Mutational analysis of a nanobody designed against CysJ

The starting design was a 120-residue nanobody for which modelling found no reliable position on its target, the sulfite reductase [NADPH] flavoprotein alpha-component (CysJ) of Buchnera aphidicola subsp. Schizaphis graminum. The structures and binding effects described here, however plausible, were computed and not measured.

Target sequence: YKPAVATVLLNQKITGRNSTKDVHHIELDITNSNIVYTPGDALGVWYQNSSQLIKQILKLLSIRISDKVKVKDKIITIFEALKKNFELTTNTKHIIQKYTDVTQNKFLKKIISDNKKLNNYVKKTPLLKMIYDHPKKLSSQQLISILRPLKPRLYSISSSQSEMNDEVHITVGVVKKQISGTIHLGGSSSYLSQFLKIDDSVKIFVEEKSNFRLP

Starting binder sequence: QVQLVESGGGMVQPGGSLRLSCAASGFTFSDYAMSWVRRAPGKGPEWVSTISGSGDSTSYADSVKGRFTISRDNAKNTLYLQMNSLKPEDTALYYCAKETYEWNEGYFSWGQGTQVTVSS

The two are predicted to dock like this:
């Protein structure tokens, strides 16, 4: 794929105010991107993690927001590292094992020793919940050693370039989960729906999906 | 891979009726809520209706409530929208949408749409 930068033209909630669903229609300006797409293609989006999520994680791990960490060849704050570089919502077997190794948590050790329990735990337990249930003081470097790199998210394209030559449109459902009395928002869905404003830039790419192509 | 194919659109006079269908494949249909969304010419999309995976729960936009009925046949992997008492403002491209709410991310898959035109 070939990355491009698009500008937000519209971000509109399309579900009614009485709906239990929170769905947004987003229109992006691609005039200078040389992007070509057809209906049925997917749009990949690089997102940023919310400040709220970052602060919750850092508080639970007793890490100061201004602590420095090495990411690749750069020294940056742990806040900036978590904002742009790492997945903070998805939990995996790898993450659970790393967290268990670093924290030496007795409950998690029992979970990872039984493959059936581990499979069930991964399915039920997002990253924030695991950290909330089993907090521990960590260094900033220990935290990023546990985490996985941020991956772009794919959204079905709902527009036709033959009709809207310089635009691409997507629809985003907002993910909300309650974790210990606090609403947890999905990383990409909250970025696109709540934090991305008209005239903001967003990094994108097109992934072809020939099965949804219009004739 | 997810496939959604809408059909049943056409031209109809005000007060008329149409029944839209959406054939679904590539996923376990009964596990997912399904929606109808429409886009009028020159306008953004408007959510129309949603039905739960089991079919036991439905919801409607105020603009269509009482006139439109969403339903599904899980044995045939098909979603329906019965549209009665159609008005010119119902003219739009109607899309079938599969709702996927992973516990971390929301995601919609779309069909290609079917055109409904209400004019005298």
């Amino acid at each position: 794929y070939k990355p491009a930068v698009a500008t937000v033209l519209l971000n509109q909630k399309i579900t009614g105010r009485n709906s239990t669903k929170d769905v947004h229609h987003i229109e992006l300006d691609i005039t200078n991107s040389n992007i070509v797409y057809t209906p049925g293609d997917a749009l990949g989006v690089w997102y940023q993690n919310s400040s709220q999520l970052i602060k919750q994680i850092l508080k639970l791990l007793s890490i100061r927001i201004s602590d420095k960490v090495k990411v690749k060849d750069k020294i940056i704050t742990i806040f900036e590292a978590l904002k742009k570089n790492f997945e903070l919502t998805t939990n995996t077997k790898h993450i659970i094992q790393k967290y268990t190794d670093v924290t030496q948590n007795k409950f998690l050790k029992k979970i990872i020793s039984d493959n059936k329990k581990l499979n069930n735990y991964v399915k039920k337990t997002p990253l924030l919940k695991m950290i909330y249930d089993h907090p521990k003081k960590l260094s900033s470097q220990q935290l990023i050693s546990i985490l996985r790199p941020l991956k772009p998210r794919l959204y079905s394209i709902s527009s036709s370039q033959s009709e809207m030559n310089d635009e691409v449109h997507i629809t985003v459902g907002v993910v909300k989960k309650q974790i210990s009395g606090t609403i947890h928002l999905g990383g990409s869905s909250s970025y696109l729906s709540q934090f991305l404003k008209i005239d903001d830039s967003v990094k994108i790419f097109v992934e072809e999906k020939s099965n949804f192509r219009l004739p | 891979q997810v496939q959604l194919v809408e059909s049943g659109g056409g031209m109809v006079q005000p007060g008329g009726s149409l029944r839209l269908s959406c054939a679904a494949s590539g996923f376990t249909f009964s596990d997912y809520a399904m929606s109808w969304v429409r886009r009028a010419p020159g306008k953004g999309p408007e959510w129309v209706s949603t039905i739960s995976g089991s079919g036991d729960s439905t919801s409607y936009a105020d603009s269509v409530k009482g006139r439109f009925t969403i339903s599904r046949d899980n044995a045939k992997n098909t979603l329906y929208l019965q549209m009665n008492s159609l008005k010119p403002e119902d003219t739009a491209l109607y899309y079938c949408a599969k709702e996927t709410y992973e516990w971390n991310e929301g995601y919609f898959s779309w069909g290609q749409g079917t055109q409904v035109t209400v004019s005298s």

Residues are numbered sequentially along each chain, without an antibody numbering scheme. All mutations were in the binder, and each variant was compared with the baseline, the best design up to that point.

With Thr50→Asp + Trp103→Tyr + Asn104→Gly, predicted binding rose sharply, and this variant became the baseline. The binder now had a defined position. Asp50 in CDR2 formed a salt bridge with target Lys21, which neutral threonine cannot do. In CDR3, Tyr103 rested against target Thr90 and Pro126 and hydrogen-bonded to the Val122 backbone, while the backbone of binder Gly104 bonded to target Ser189. Charge pairing and glycine's flexibility may both have helped, but their contributions were not separated.

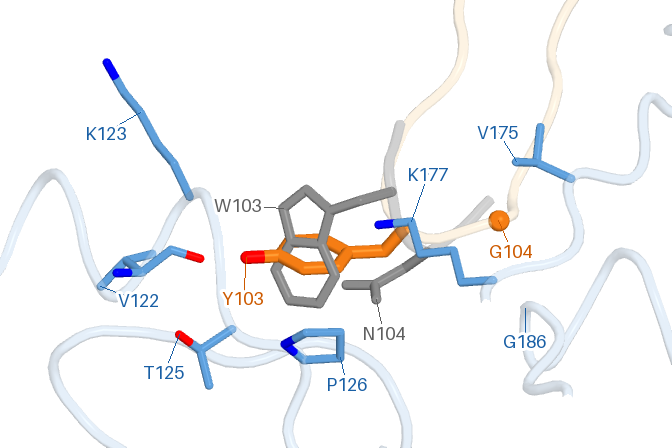
Trp103→Tyr and Asn104→Gly, with old side chains in gray, new ones in orange, and target residues including Val122, Pro126 and Gly186 in blue. Only one of the repeated predictions is pictured each time, with dashes for its possible hydrogen bonds; the description keeps to bonds found in a majority of the models.

Adding Asp50→Thr + Tyr103→Trp + Phe108→Leu was predicted to make binding far weaker, and the baseline was kept. The binder no longer settled reliably on the target. Threonine removed the charge facing target Lys21, and leucine replaced a CDR3 ring that had covered target Val23, Thr171, Val172 and Gly173. Either loss could have been decisive.

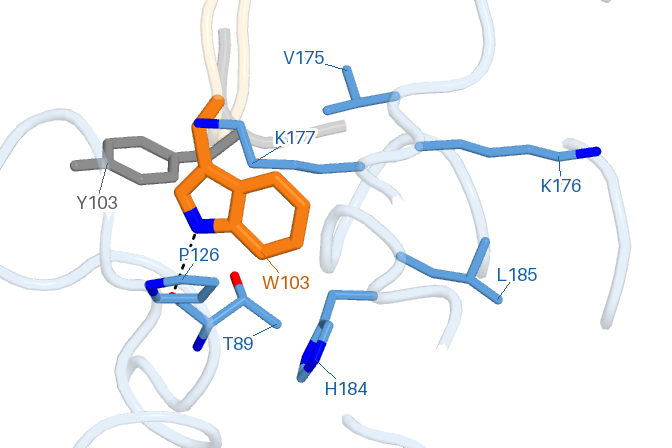
Tyr103→Trp, with target residues including Thr89, Pro126 and Lys177.

For the binder carrying Ala33→Asp + Ser35→Thr + Tyr103→Trp, modelled association was strongly disfavored, and the variant was dropped. Asp33 in CDR1 gained a salt bridge to target Lys21, while position 35 made no lasting contact before or after. Trp103 lay along target Lys123 to Pro126 without tyrosine's hydrogen bond. Binder Trp47 lost target Ile14, and binder Phe108 lost target Val172 and Gly173, suggesting that looser packing outweighed the new charge pair.

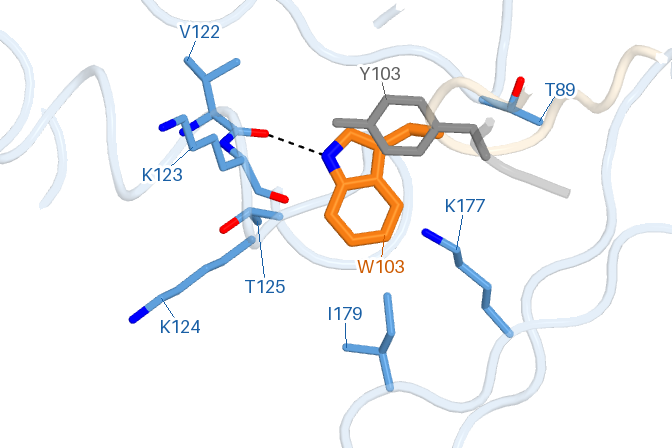
Tyr103→Trp, with target residues including Lys123, Lys124, Lys177 and Ile179.

With Tyr103→Trp alone, predicted binding stayed about the same, and the baseline was unchanged. The larger ring kept target Pro126 and exchanged Thr90 and the Val122 hydrogen bond for packing against Lys123, Lys124 and Ile179. This patch apparently accepted either aromatic residue, which pointed to the accompanying mutations in the two preceding losses.

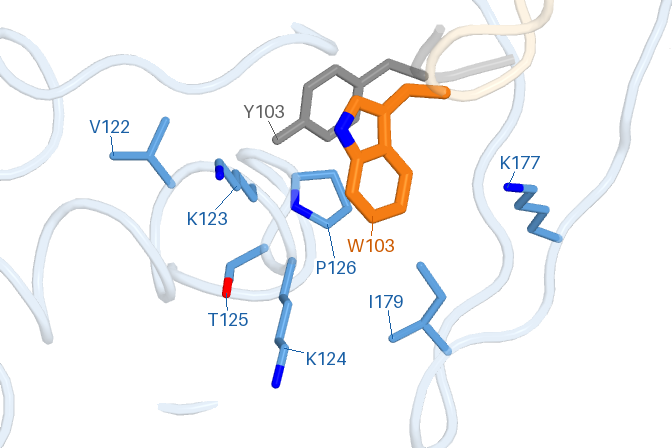
Tyr103→Trp, with target Val122 to Pro126, Lys177 and Ile179.

Adding Ser59→Tyr + Tyr103→Trp was predicted to tighten binding, and both were carried forward. Ser59 in CDR2 had made no persistent contact, whereas the longer tyrosine reached target Ser19. Trp103 lay against target Thr90 and Pro126. Because tryptophan alone had been neutral, the gain most likely came from Tyr59 extending the interface onto a target loop.

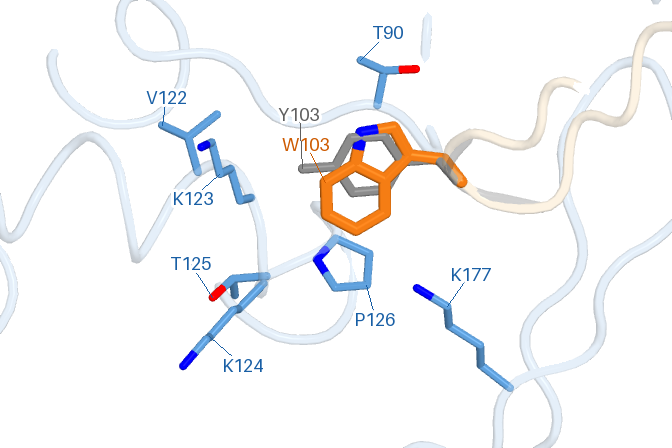
Tyr103→Trp, with target residues including Thr90, Val122 and Pro126.

For the binder carrying Thr100→Tyr, computed association was disfavored, so threonine was retained. This CDR3 position had not engaged the target, but tyrosine leaned on target Arg213 and hydrogen-bonded to its backbone. Meanwhile, binder Asp50 lost its salt bridge to target Lys21, and binder Tyr101 and Trp103 lost target Gly173 and Pro126, respectively. The new contacts seemed to come at the expense of more valuable ones.

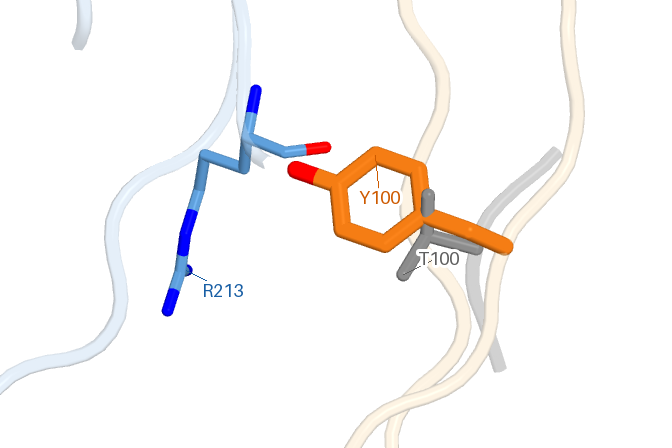
Thr100→Tyr, with target Arg213.

With Thr100→Ile, predicted binding probably went down, and the baseline stood. Isoleucine keeps threonine's branching but lacks its hydroxyl. Neither residue touched the target consistently, so the contacts did not explain the result.

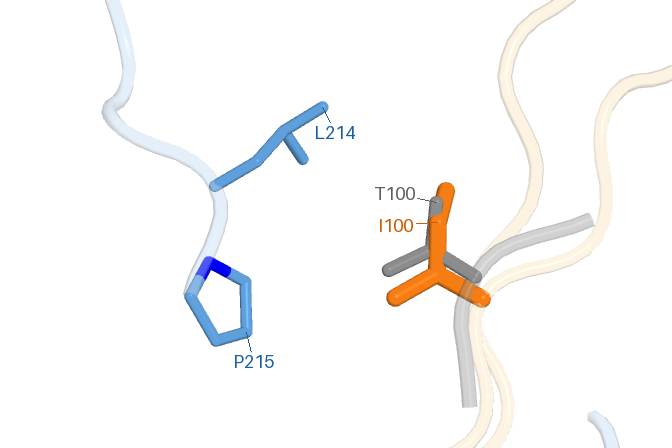
Thr100→Ile, with target Leu214 and Pro215.

Adding Ala33→Asp + Ala97→Val was predicted to weaken binding, and the pair was not kept. Ala33 had only grazed target Lys21, whereas aspartate formed a salt bridge with it. Position 97, at the base of CDR3, stayed off the interface, but binder Tyr101 lost target Gly173. The bulkier valine may have shifted the loop from within.

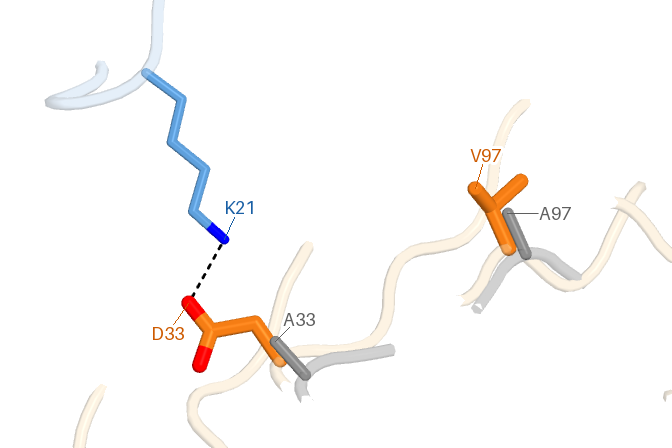
Ala33→Asp and Ala97→Val, with target Lys21.

For the binder carrying Ala33→Asp + Ala97→Val + Thr100→Glu, modelled association was disfavored, leaving the baseline in place. Asp33 again paired with target Lys21, and neither Val97 nor Glu100 found a stable partner. Binder Tyr101 and Tyr107 lost packing against target Gly173 and Arg153, respectively, and binder Gly104 lost its bond to target Ser189, consistent with a disturbed CDR3.

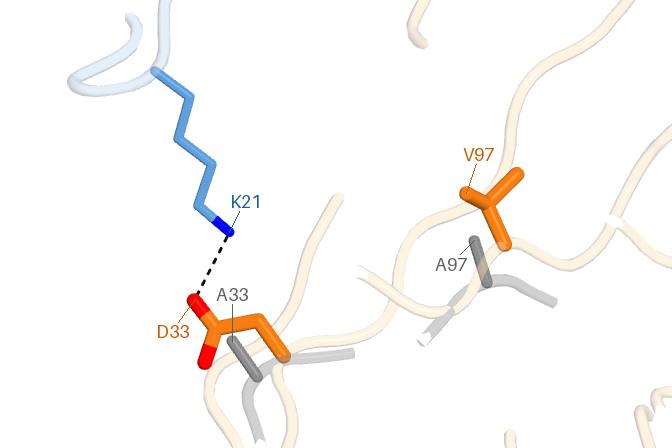
Ala33→Asp and Ala97→Val, shown with Lys21 of the target.

With Ala33→Asp alone, predicted binding went up slightly, and this variant became the baseline. A glancing contact became a salt bridge to target Lys21. The gain may have been small because binder Asp50 already paired with that lysine. The result implicated Val97 in the earlier double mutant's decline and, less directly, cast suspicion on Ser35→Thr.

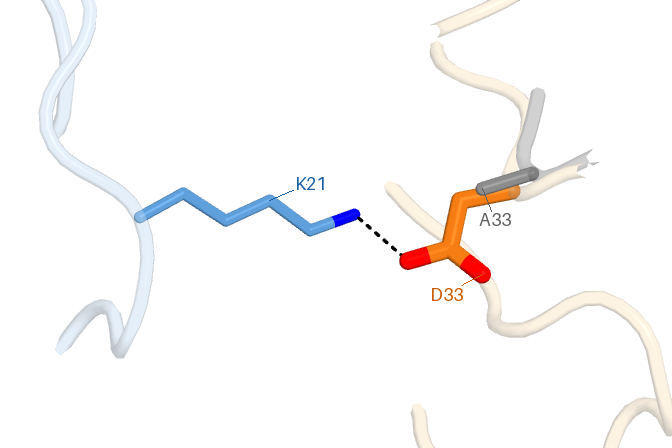
Ala33→Asp, with target Lys21.

Adding Asp50→Glu + Thr100→Glu was predicted to make binding much weaker, and both were discarded. No dependable binding geometry remained. Glutamate keeps aspartate's charge but is one methylene longer, so the pairing with target Lys21 may have required the shorter reach. A contribution from Glu100 could not be excluded.

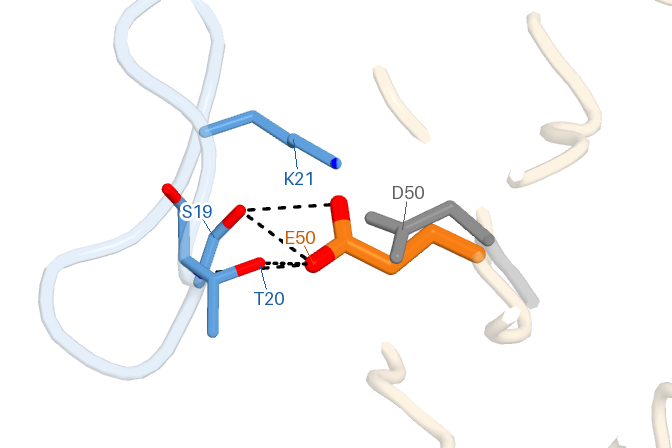
Asp50→Glu, with target Ser19, Thr20 and Lys21.

For the binder carrying Thr100→Glu + Tyr107→Phe + Ser109→Asp, computed association was disfavored, and the baseline was retained. Phe107 still lay against target Arg153 and Tyr155 but, lacking the hydroxyl, lost the hydrogen bond to Arg153. Binder Asp109 gained a hydrogen bond to target Ser156 where serine had made no regular contact, and Glu100 remained unengaged. The missing hydroxyl or the added negative charge could have been responsible.

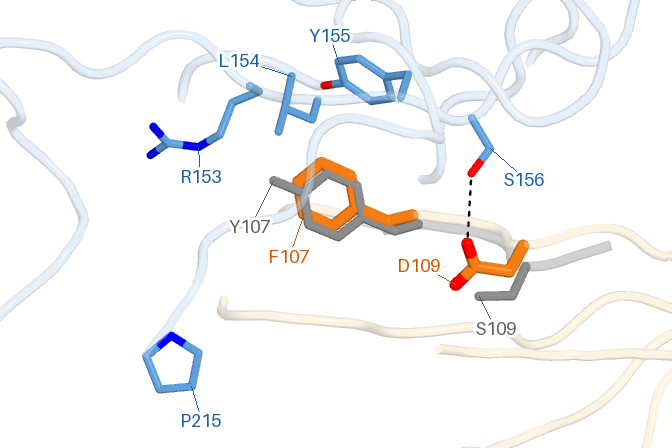
Tyr107→Phe and Ser109→Asp, with target residues including Arg153, Tyr155 and Ser156.

With Ala97→Val + Thr100→Glu + Glu102→Gln, predicted binding fell steeply, and the variant was set aside. None of these positions held a target contact before or after. Binder Tyr107 lost target Tyr155, while binder Gln1 gained target Phe212 and Arg213. This suggested an indirect shift, but did not account for the size of the drop.

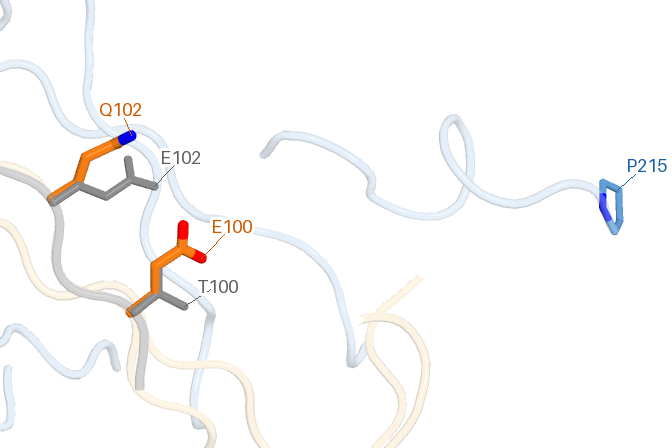
Thr100→Glu and Glu102→Gln, with target Pro215.

Adding Asp33→Ala + Tyr59→Ser + Gly104→Asp probably weakened predicted binding, and none was carried forward. Asp104 kept the backbone bond to target Ser189 and gained contacts including a salt bridge to Arg153 and hydrogen bonds to Thr89 and the Gly187 backbone. However, the reversions removed Asp33's salt bridge and Tyr59's contacts with target Gly16, Asn18 and Ser19. Those losses may have masked any benefit of Asp104, which was not tested alone.

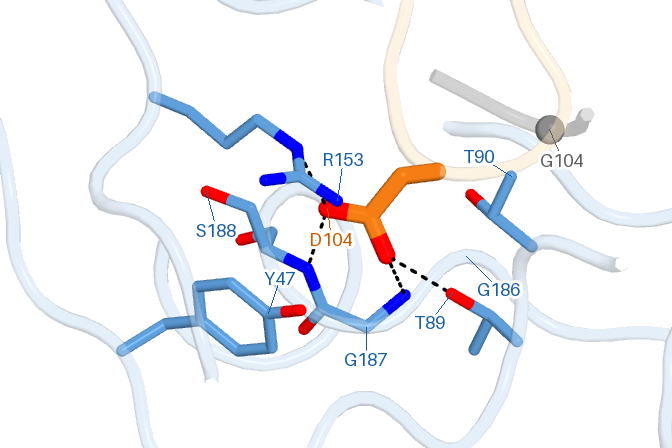
Gly104→Asp, with the old binder overlaid on the new pose and target residues including Thr89, Arg153 and Gly187.

The best design overall carried Ala33→Asp + Thr50→Asp + Ser59→Tyr + Asn104→Gly, with the original Trp103 restored. Its interface was modelled with confidence, and its predicted binding was far better than that of the starting design.

Final binder sequence: QVQLVESGGGMVQPGGSLRLSCAASGFTFSDYDMSWVRRAPGKGPEWVSDISGSGDSTYYADSVKGRFTISRDNAKNTLYLQMNSLKPEDTALYYCAKETYEWGEGYFSWGQGTQVTVSS

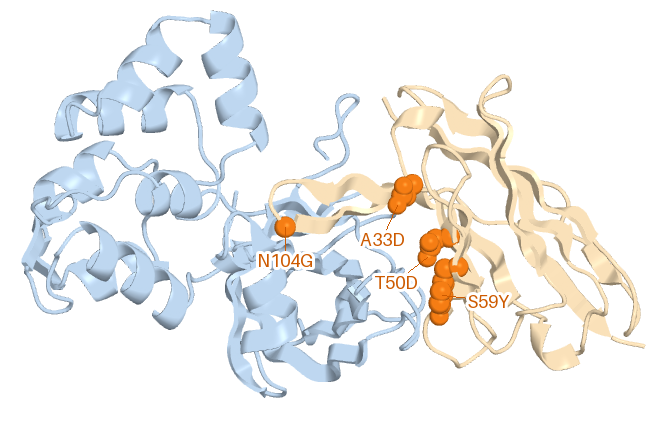
The final complex, with the target in pale blue, the binder in pale orange, and side chains that differ from the start as orange spheres.

The predictions favored a binder that surrounded target Lys21 with acidic side chains, namely Asp33, Asp50 and Glu99, with the short aspartate apparently preferred at position 50. They also favored aromatic packing: binder Tyr59 against target Asn18 and Ser19, framework Trp47 against Ile14, Thr15 and Val23, and either tryptophan or tyrosine at binder position 103 against target Pro126. Further along CDR3, Gly104, Glu105 and Gly106 hydrogen-bonded to target Gly187 to Ser189 and Gly173, Tyr107 offered both ring and hydroxyl to target Arg153, and Phe108 covered the patch around target Val23 and Thr171. Several of these roles rested on modelled contacts rather than isolated mutations.

The predictions argued against replacing Ala97 with valine or Thr100 with a larger residue, even though neither original residue engaged the target. Changes to Ser35, Asp50, Glu102, Tyr107, Phe108 and Ser109 also fared poorly, though only tested in combinations. New contacts were generally favored only when the existing salt bridges and CDR3 packing were preserved.